# Questions at a Two-Helix Interface: Designing Against a DUF6013 Protein

Q: What chemical problem does this site pose?

A: The target is a DUF6013 family protein from Burkholderiaceae, and the sequence shown may be one domain of it. Its binding site mixes three surfaces: a helix lined with small greasy side chains, a sheet that sets arginines among polar and greasy neighbours, and a loop rich in proline and exposed backbone. A binder must bury grease, answer positive charge and satisfy backbone polar groups, all at once.

Target sequence: MSVHRRSFIESSAAWARVAVCAAALSSVAAYAAPPITVTSKAPADGPTKYTVKVASKVFGNVQETRTISSGQTDDYNWKTAPPGGAVAVPENCPNRSEMTLDPNGAAMRSLSIRLAPVVAADGTATVQMSVQGTAPKGKAAMKAGGKTLQCPQLATLSQIVRFTMPTNGSAKMVALSDGSKVTVSAQR

Starting binder sequence: DSFLDKLQIYLIKIFIKQIKENIDNIEFIRENGDDSEDNREQIKQLKKYLYHHIFMLKLLIYQLINA

Co-folded model of the target and the binder:
């Protein structure tokens, strides 16, 4: 009698947790922050070329150029193998859903930089830069289904930085919280 | 269990990140945009997302504390 009642209570609490996690997962997909568009009073002449160069021990050294109109937003995305290649991930690792995987199910480095520039009439850009990154870093024991697995761990980075810069081809260097360096140059 | 605890903590981290991003986006539009209907409507939409994320974050934390 009492064991049966405890089993009902524990099952109901477990189902409630599952339901909340499912709702939260759905909300992540449905309510992800959209790219913004800023309508400004004094728009600049035409779009500007933004070169983003990243120097990072954790996320690698990457570079890309994109043309972005004032008030618009664009994304720089890199998916690269860590030193020594992508890291094997046991299928049942509890943190597997946090990883960026290659087609073989091995963990990769992922870096995303979103730029939102607004260029004033004098050619000065005010830039919001959002940086998101994950990279495999070491392994730790994790319990799954009564077994202990050696699961890759993740170094993560999530940071938003605001700065001003010229649009004459000069570069601006921004240091991130993890010591990574981002160099942005803008050419009208 | 360990899986649900890890998943729930991961989701909490995601919602904190999205809340911060929404707040920063709203501030950026207010500081750098004009007083246009497009900017006002965007801020309204971002606030709607922000309130939803705050609600979900509170629910996730409550469940985790009472687990």
């Amino acid at each position: 009698m009492s064991v049966h009642r405890r089993s009902f209570i524990e099952s109901s609490a477990a189902w409630a947790r599952v339901a909340v996690c499912a709702a939260a997962l759905s909300s992540v997909a449905a309510y992800a922050a959209p790219p913004i568009t800023v309508t400004s009073k004094a728009p600049a002449d035409g779009p500007t070329k933004y070169t983003v160069k990243v120097a990072s021990k954790v996320f690698g050294n990457v570079q890309e150029t994109r043309t972005i109109s004032s008030g618009q937003t664009d994304d720089y995305n890199w998916k690269t193998a860590p030193p020594g290649g992508a890291v094997a991930v046991p299928e049942n690792c509890p943190n597997r859903s946090e990883m960026t995987l290659d087609p073989n199910g091995a963990a990769m480095r992922s870096l995303s930089i979103r730029l939102a520039p607004v260029v004033a009439a004098d050619g000065t850009a005010t830039v919001q830069m959002s940086v998101q990154g994950t990279a495999p870093k070491g392994k730790a024991a994790m319990k799954a289904g009564g077994k202990t697995l050696q699961c890759p761990q993740l170094a993560t980075l999530s940071q938003i930085v605001r700065f001003t810069m010229p649009t004459n081809g000069s570069a601006k260097m921004v240091a991130l919280s993890d010591g990574s360096k981002v160099t942005v140059s803008a050419q009208r | 269990d360990s899986f649900l605890d890890k998943l729930q903590i991961y989701l909490i981290k995601i919602f904190i990140k999205q809340i911060k991003e929404n707040i920063d986006n709203i501030e950026f539009i207010r500081e750098n945009g004009d007083d246009s209907e497009d900017n006002r409507e965007q801020i309204k939409q971002l606030k709607k997302y922000l309130y939803h994320h705050i609600f979900m974050l509170k629910l996730l934390i409550y469940q985790l504390i009472n687990a």

Q: How does the starting binder meet that surface?

A: It is a 67-residue minibinder with two helices joined by a short loop. Binder L7, L11, I14 and F15 on helix 1 lie along the target helix, around C21, A24 and V28. Further along, binder E21 pairs with target R114, and F28 sits among V118, T126 and Q128. The binder's loop and helix 2 follow the target's loop from Y31 to K41.

Every structure and outcome here is computed: nobody has made or tested these binders, and the binding effects are predictions. The parent is the best design so far, and each trial is compared with it.

## 1. N22Y, E27D and N32Y

Q: True or false: mutating N22Y, E27D and N32Y together would boost the binder's affinity for the target.

A: False; predicted affinity goes down, and the parent stays. All three positions are on helix 1. Y22 gains an H-bond to the backbone of target Y31, but D27 loses the salt bridge E27 made with R162, and Y32 has only loose contacts where N32 sat against V118. On helix 2, H53 loses its own H-bond to the Y31 backbone. Perhaps the larger Y22 competes for that spot, but the trial cannot say which mutation costs most.

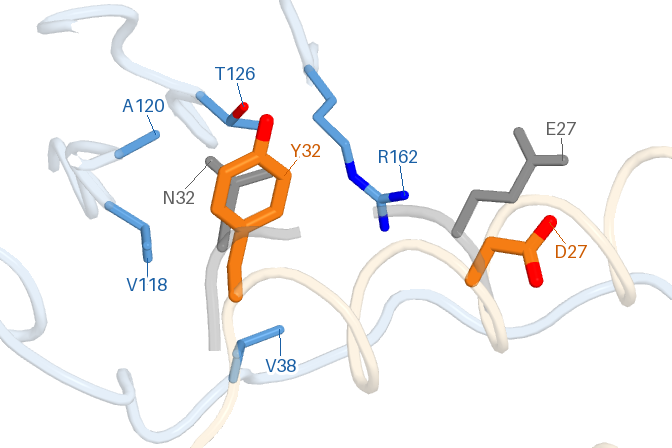
N32Y and E27D near target V118, T126 and R162, with the old side chain gray, the new one orange and the target's residues blue. The close-ups each come from a single predicted structure, whose polar contacts are dashed; a bond that most other predictions lack is treated as absent in the text.

## 2. K48R

Q: Where does the K48R variant land relative to the parent?

A: On par, by prediction, so the parent stays. Position 48 is on helix 2, and neither lysine nor arginine makes a steady contact with the target there. Both side chains are long and positively charged, so a flat result is unsurprising.

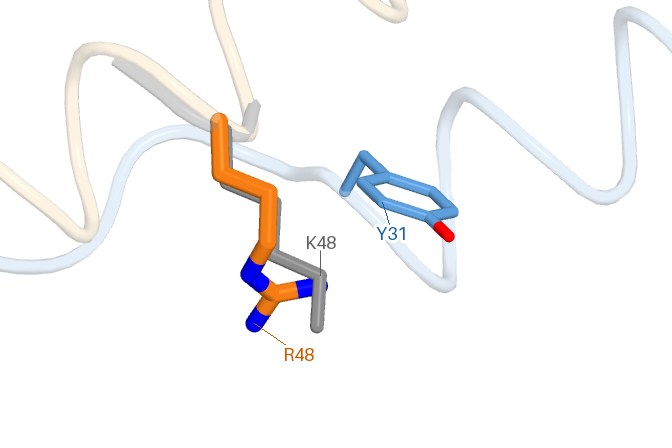
K48R, shown with target Y31.

## 3. E27D

Q: Would ordering E27D give me a better binder than I have now?

A: No, an equivalent binder is expected, and the parent stays. This is one of the trial 1 mutations on its own. E27 forms a salt bridge with target R162, while D27 only grazes that arginine. Aspartate keeps the negative charge but is shorter, which probably explains the weaker contact. Losing it seems to cost little here.

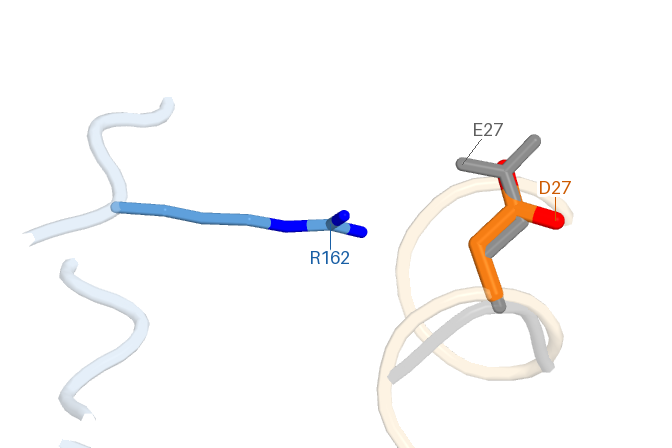
E27D beside target R162.

## 4. D34P

Q: Tell me whether D34P leaves the binder binding the target better or worse than the parent.

A: Much worse, according to the prediction, and the parent stays. D34 is in the loop between the helices, where its backbone H-bonds with the backbone of target T39 and its side chain rests near T39, S40 and K41. With P34 the model gives no dependable placement, so new contacts cannot be read. A likely reason is that proline's ring stiffens the backbone and removes its N-H, a poor fit where the backbone itself does the bonding.

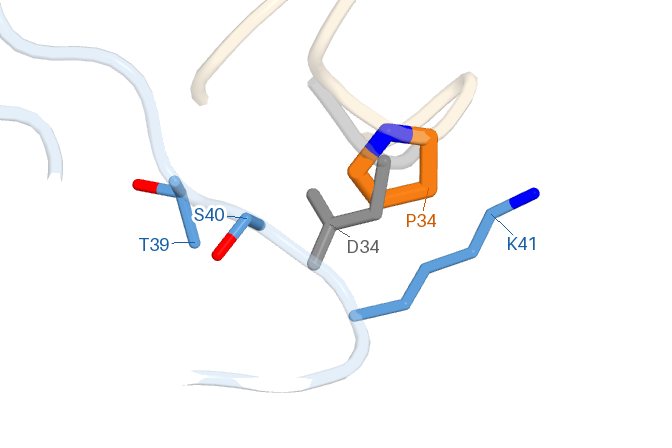
D34P near target T39, S40 and K41, with the variant laid onto the earlier design's pose.

## 5. D24S, N32Y and D38F

Q: What verdict would you give D24S, N32Y and D38F together for binding the target?

A: Favourable; predicted binding goes up, and this triple mutant becomes the parent. On helix 1, S24 keeps its backbone H-bond to target R162 and its contact with I160, and adds an H-bond to Q128. Y32 trades V118 for T126. At the start of helix 2, F38 lies against T37 and T39, where D38 had only a light touch. Nearby, D34 and S36 gain H-bonds to T39, although E27 loses its salt bridge with R162. The added contact area may help, but the three mutations cannot be credited separately.

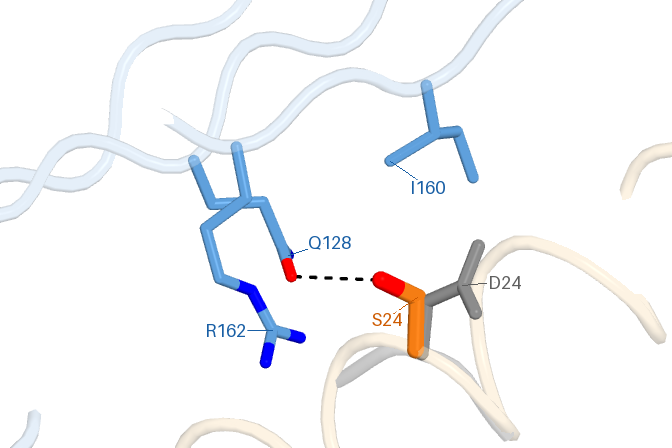
D24S near target Q128, I160 and R162.

## 6. Q8H, E27W and Y49I

Q: Is the Q8H, E27W and Y49I variant worse at binding the target than the parent?

A: Yes, it is predicted to be worse, and the parent stays. On helix 1, H8 keeps the H-bond to target R17 and the contact with C21. W27 now lies against R162, but F28 loses its contact with that arginine and E31 loses its salt bridge to it. On helix 2, I49 still reaches Y31 and P34. One possible reason is that bulky, uncharged tryptophan disturbs the acidic surroundings R162 had, though the trial does not isolate it.

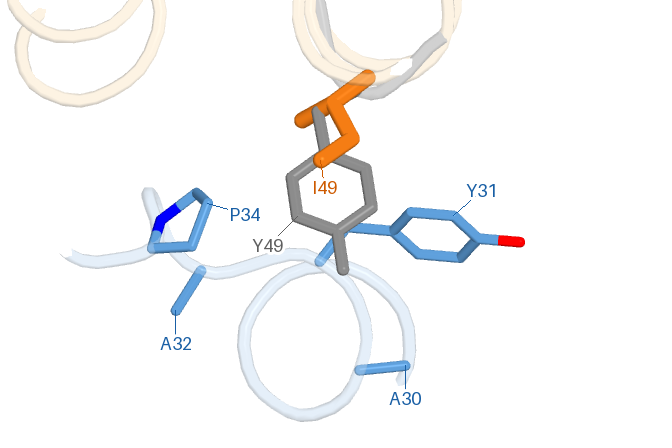
Y49I near target A30, Y31, A32 and P34.

## 7. N25S

Q: True or false: N25S would boost the binder's affinity for the target.

A: False; predicted affinity goes down, and the parent stays. N25 is on helix 1, touching target I36 and H-bonding to Q128. S25 is modelled doing both as well, so the listed contacts do not explain the drop.

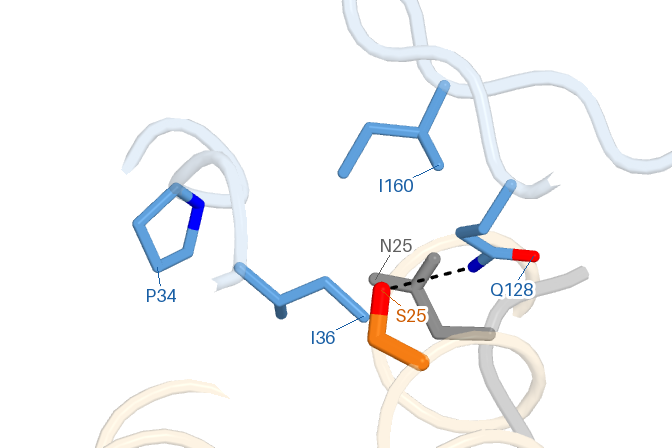
N25S near target P34, I36, Q128 and I160.

## 8. E27D

Q: Where does the E27D variant land relative to the parent, now that the parent carries S24, Y32 and F38?

A: Far below it, by prediction, so the parent stays. In this parent E27 makes only slight contact with target R162. With D27 the model settles on no trustworthy pose, so there is no new contact to compare. The same mutation was level in trial 3, and nothing in the contacts explains why it should now cost so much.

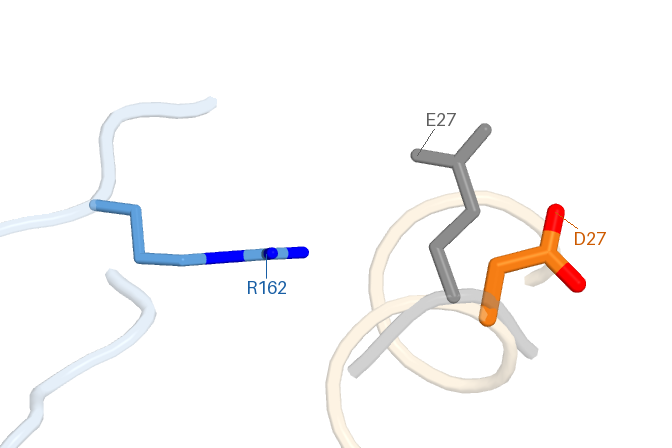
E27D beside target R162, with the variant laid onto the earlier design's pose.

## 9. N22Y, F38K and I65K

Q: Would ordering N22Y, F38K and I65K together give me a better binder than I have now?

A: No, an equivalent binder is predicted, and the parent stays. On helix 1, Y22 again H-bonds to the backbone of target Y31 and rests on A33. On helix 2, K38 gives up F38's contact with T37 and keeps only a faint one with T39, while position 65 has no steady contact before or after. The H-bonds from D34 and S36 to T39 also disappear. Gains and losses may offset each other, but the trial cannot divide them among the mutations.

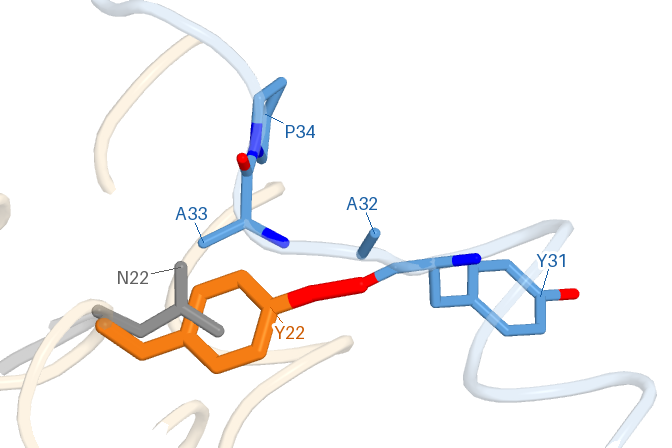
N22Y near target Y31, A32, A33 and P34.

## 10. L4I

Q: Tell me whether L4I leaves the binder binding the target better or worse than the parent.

A: Neither; predicted binding looks about equal, and the parent stays. L4, near the start of helix 1, touches target R17 and V18. I4 keeps R17 and loses V18. Both side chains are greasy and the same size, differing only in where they branch, which probably makes the swap easy to absorb.

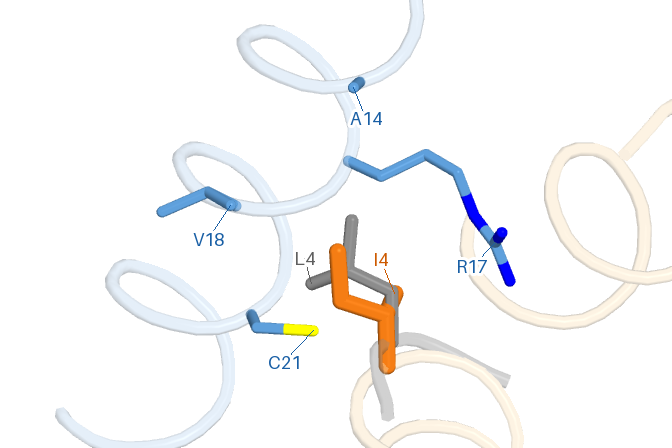
L4I near target A14, R17, V18 and C21.

## 11. L46I

Q: What verdict would you give L46I for binding the target?

A: Neutral; predicted binding is flat, and the parent stays. L46 on helix 2 rests against target P34. I46 touches P34 and I36 only lightly. Elsewhere, S24 gains an H-bond to R162 and E21 loses one to S130. As at position 4, one greasy side chain replaces another of equal size, so a small effect is reasonable.

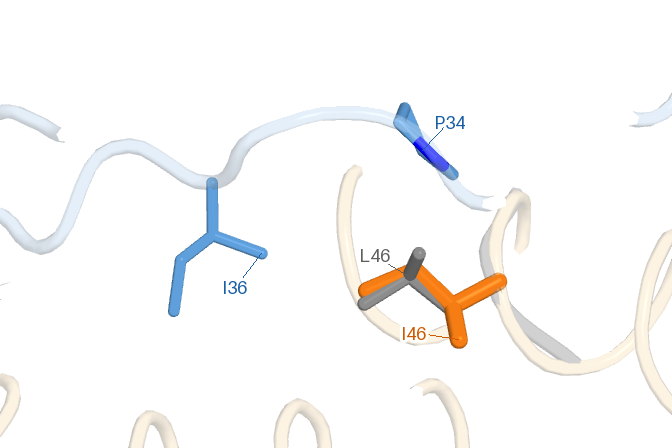
L46I near target P34 and I36.

## 12. I29A

Q: Is the I29A variant worse at binding the target than the parent?

A: Yes, it is predicted to be far worse, and the parent stays. I29 on helix 1 sits against target I36. A29 loses that contact and only brushes V38. Binder F28 and L46 move onto I36, but N39 loses its H-bonds to T39. Alanine is much smaller than isoleucine, so the likely cost is lost greasy contact that the neighbours do not make good.

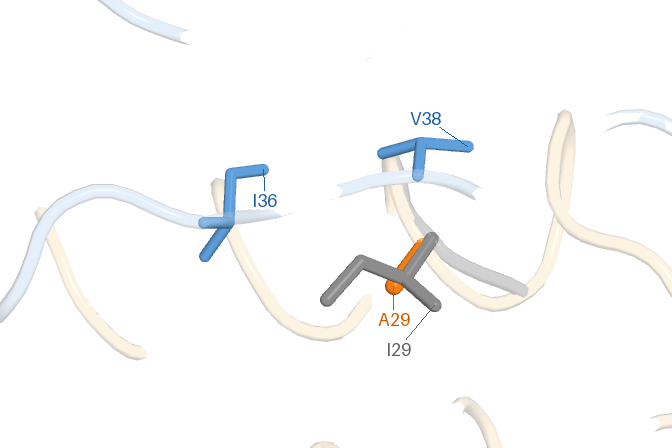
I29A near target I36 and V38.

## 13. K17R, D34M and L59M

Q: True or false: mutating K17R, D34M and L59M together would boost the binder's affinity for the target.

A: False; predicted affinity goes down, and the parent stays. On helix 1, R17 moves from target S158 to Q132. In the loop, M34 keeps the backbone pairing with T39 but loses the additional H-bond D34 made to T39. On helix 2, M59 still covers V20. S36 also loses its H-bond to T39. Methionine cannot replace aspartate's polar side chain, which may contribute, but the three mutations are not separated.

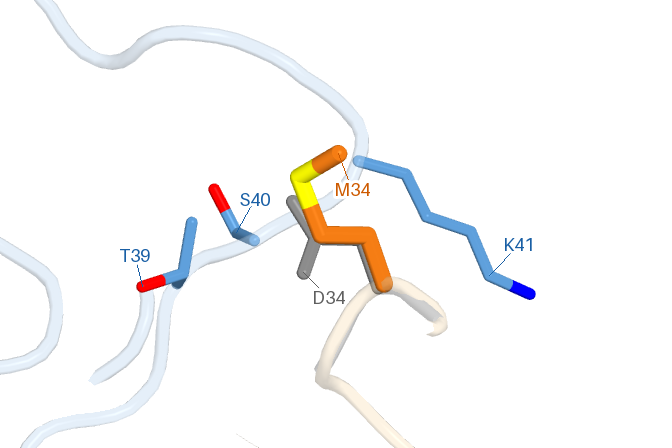
D34M near target T39, S40 and K41.

## 14. H53N

Q: Where does the H53N variant land relative to the parent?

A: Above it, by prediction, and H53N joins the parent. Position 53 is on helix 2. H53 both H-bonds to the backbone of target Y31 and lies against that residue; N53 keeps the H-bond and drops the rest. Around it, Q18 gains an H-bond to the same backbone and Y49 reaches A32, while E21 loses its H-bond to S130. Perhaps the smaller asparagine keeps the useful polar contact and leaves its neighbours more room.

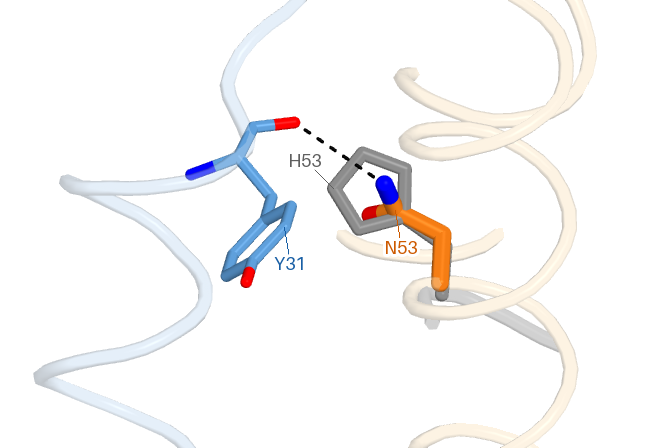
H53N beside target Y31.

## 15. Y49K

Q: Would ordering Y49K give me a better binder than I have now?

A: No, a much worse binder is predicted, and the parent stays. Y49 on helix 2 covers target Y31, A32 and P34; K49 keeps only Y31. A flexible, charged lysine is a poor substitute for a broad aromatic ring on this largely greasy patch, which probably accounts for the loss.

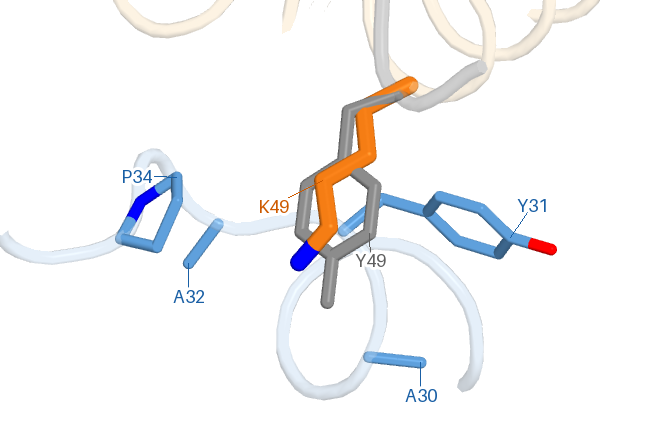
Y49K near target A30, Y31, A32 and P34.

## 16. E27D

Q: Tell me whether E27D leaves the binder binding the target better or worse than the parent, which now has N53.

A: Better, by prediction, and D27 is carried forward in the new parent. Both E27 and D27 make just a slight contact with target R162, so the contacts do not explain the gain. The same mutation was level in trial 3 and far worse in trial 8, so its effect appears to depend on the rest of the binder.

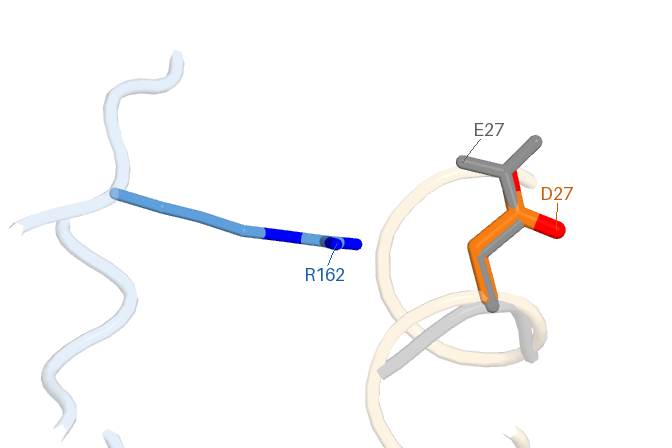
E27D beside target R162.

## 17. E21M, D27N and L64K

Q: What verdict would you give E21M, D27N and L64K together for binding the target?

A: Unfavourable; predicted binding goes down, and the parent stays. On helix 1, M21 touches target A33, S130 and I160 but gives up E21's salt bridge with R114. N27 still grazes R162, now without a negative charge. On helix 2, K64 loses a light contact with R17. Removing two acids that face arginines is a plausible cause, though the trial cannot single out a mutation.

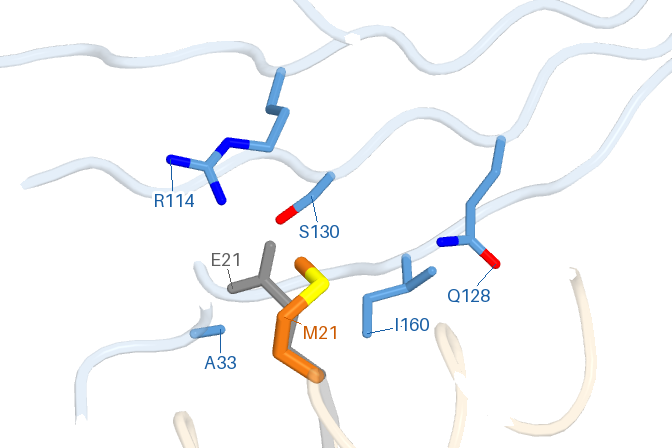
E21M near target A33, R114, Q128, S130 and I160.

## 18. N25S

Q: Is the N25S variant worse at binding the target than the parent, now that N53 and D27 are in place?

A: No, it is predicted to be equivalent, and the parent stays. S25 again keeps the contact with target I36 and the H-bond to Q128. Other contacts shift: E21 gains an H-bond to the backbone of I160, while K6 loses M142 and Y10 loses E98. This mutation was worse in trial 7, and the contacts do not show why the penalty fades.

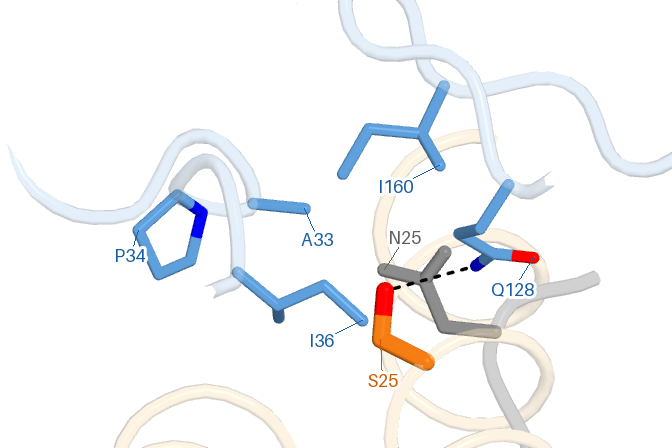
N25S near target A33, P34, I36, Q128 and I160.

## The best design

Q: Which design finishes on top?

A: The parent left by trial 16, which carries D24S, E27D, N32Y, D38F and H53N. It is predicted to bind far better than the starting design.

Final binder sequence: DSFLDKLQIYLIKIFIKQIKENISNIDFIREYGDDSEFNREQIKQLKKYLYHNIFMLKLLIYQLINA

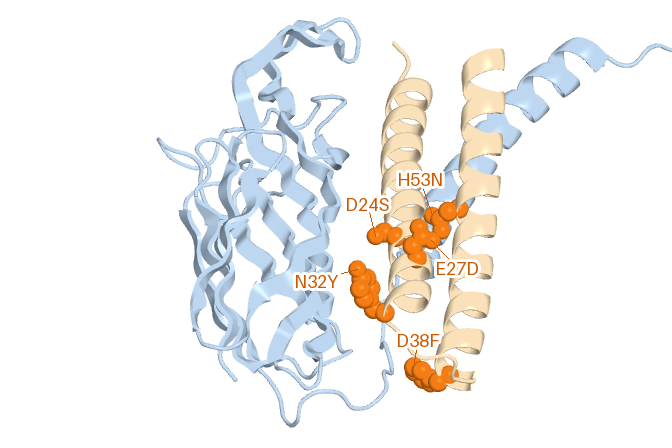
The whole final complex, with the target pale blue, the binder pale orange and the side chains that differ from the start as orange spheres.

## What this target wants from a binder

Q: Which positions carry the interface, and what should each hold?

A: The predictions favor greasy side chains where helix 1 meets the target helix. Binder L7, L11, I14 and F15 fill that role in the model but were never varied; position 4 accepts leucine or isoleucine. Position 29 needs bulk against target I36, and position 49 favors an aromatic ring over Y31, A32 and P34. Position 46 tolerates either leucine or isoleucine.

Polar positions are more particular. Aspartate at 34 suits the T39 stretch, and asparagine at 53 bonds to the Y31 backbone with less bulk than histidine. Asparagine is the safer choice at 25, since serine was worse once and level once. Acids at 21 and 27 suit nearby R114 and R162, but the evidence at 21 comes from a grouped trial, and the choice between glutamate and aspartate at 27 depends on context. S24, Y32 and F38 helped as a group; no one of them has proven its worth alone, and lysine at 38 was level within another group.

Q: What should a designer avoid?

A: The predictions speak most strongly against proline at 34, alanine at 29 and lysine at 49. They also give reason for caution about replacing the acids that face arginines. Finally, a mutation should be retested when its surroundings change: E27D was level, far worse and better in three different parents.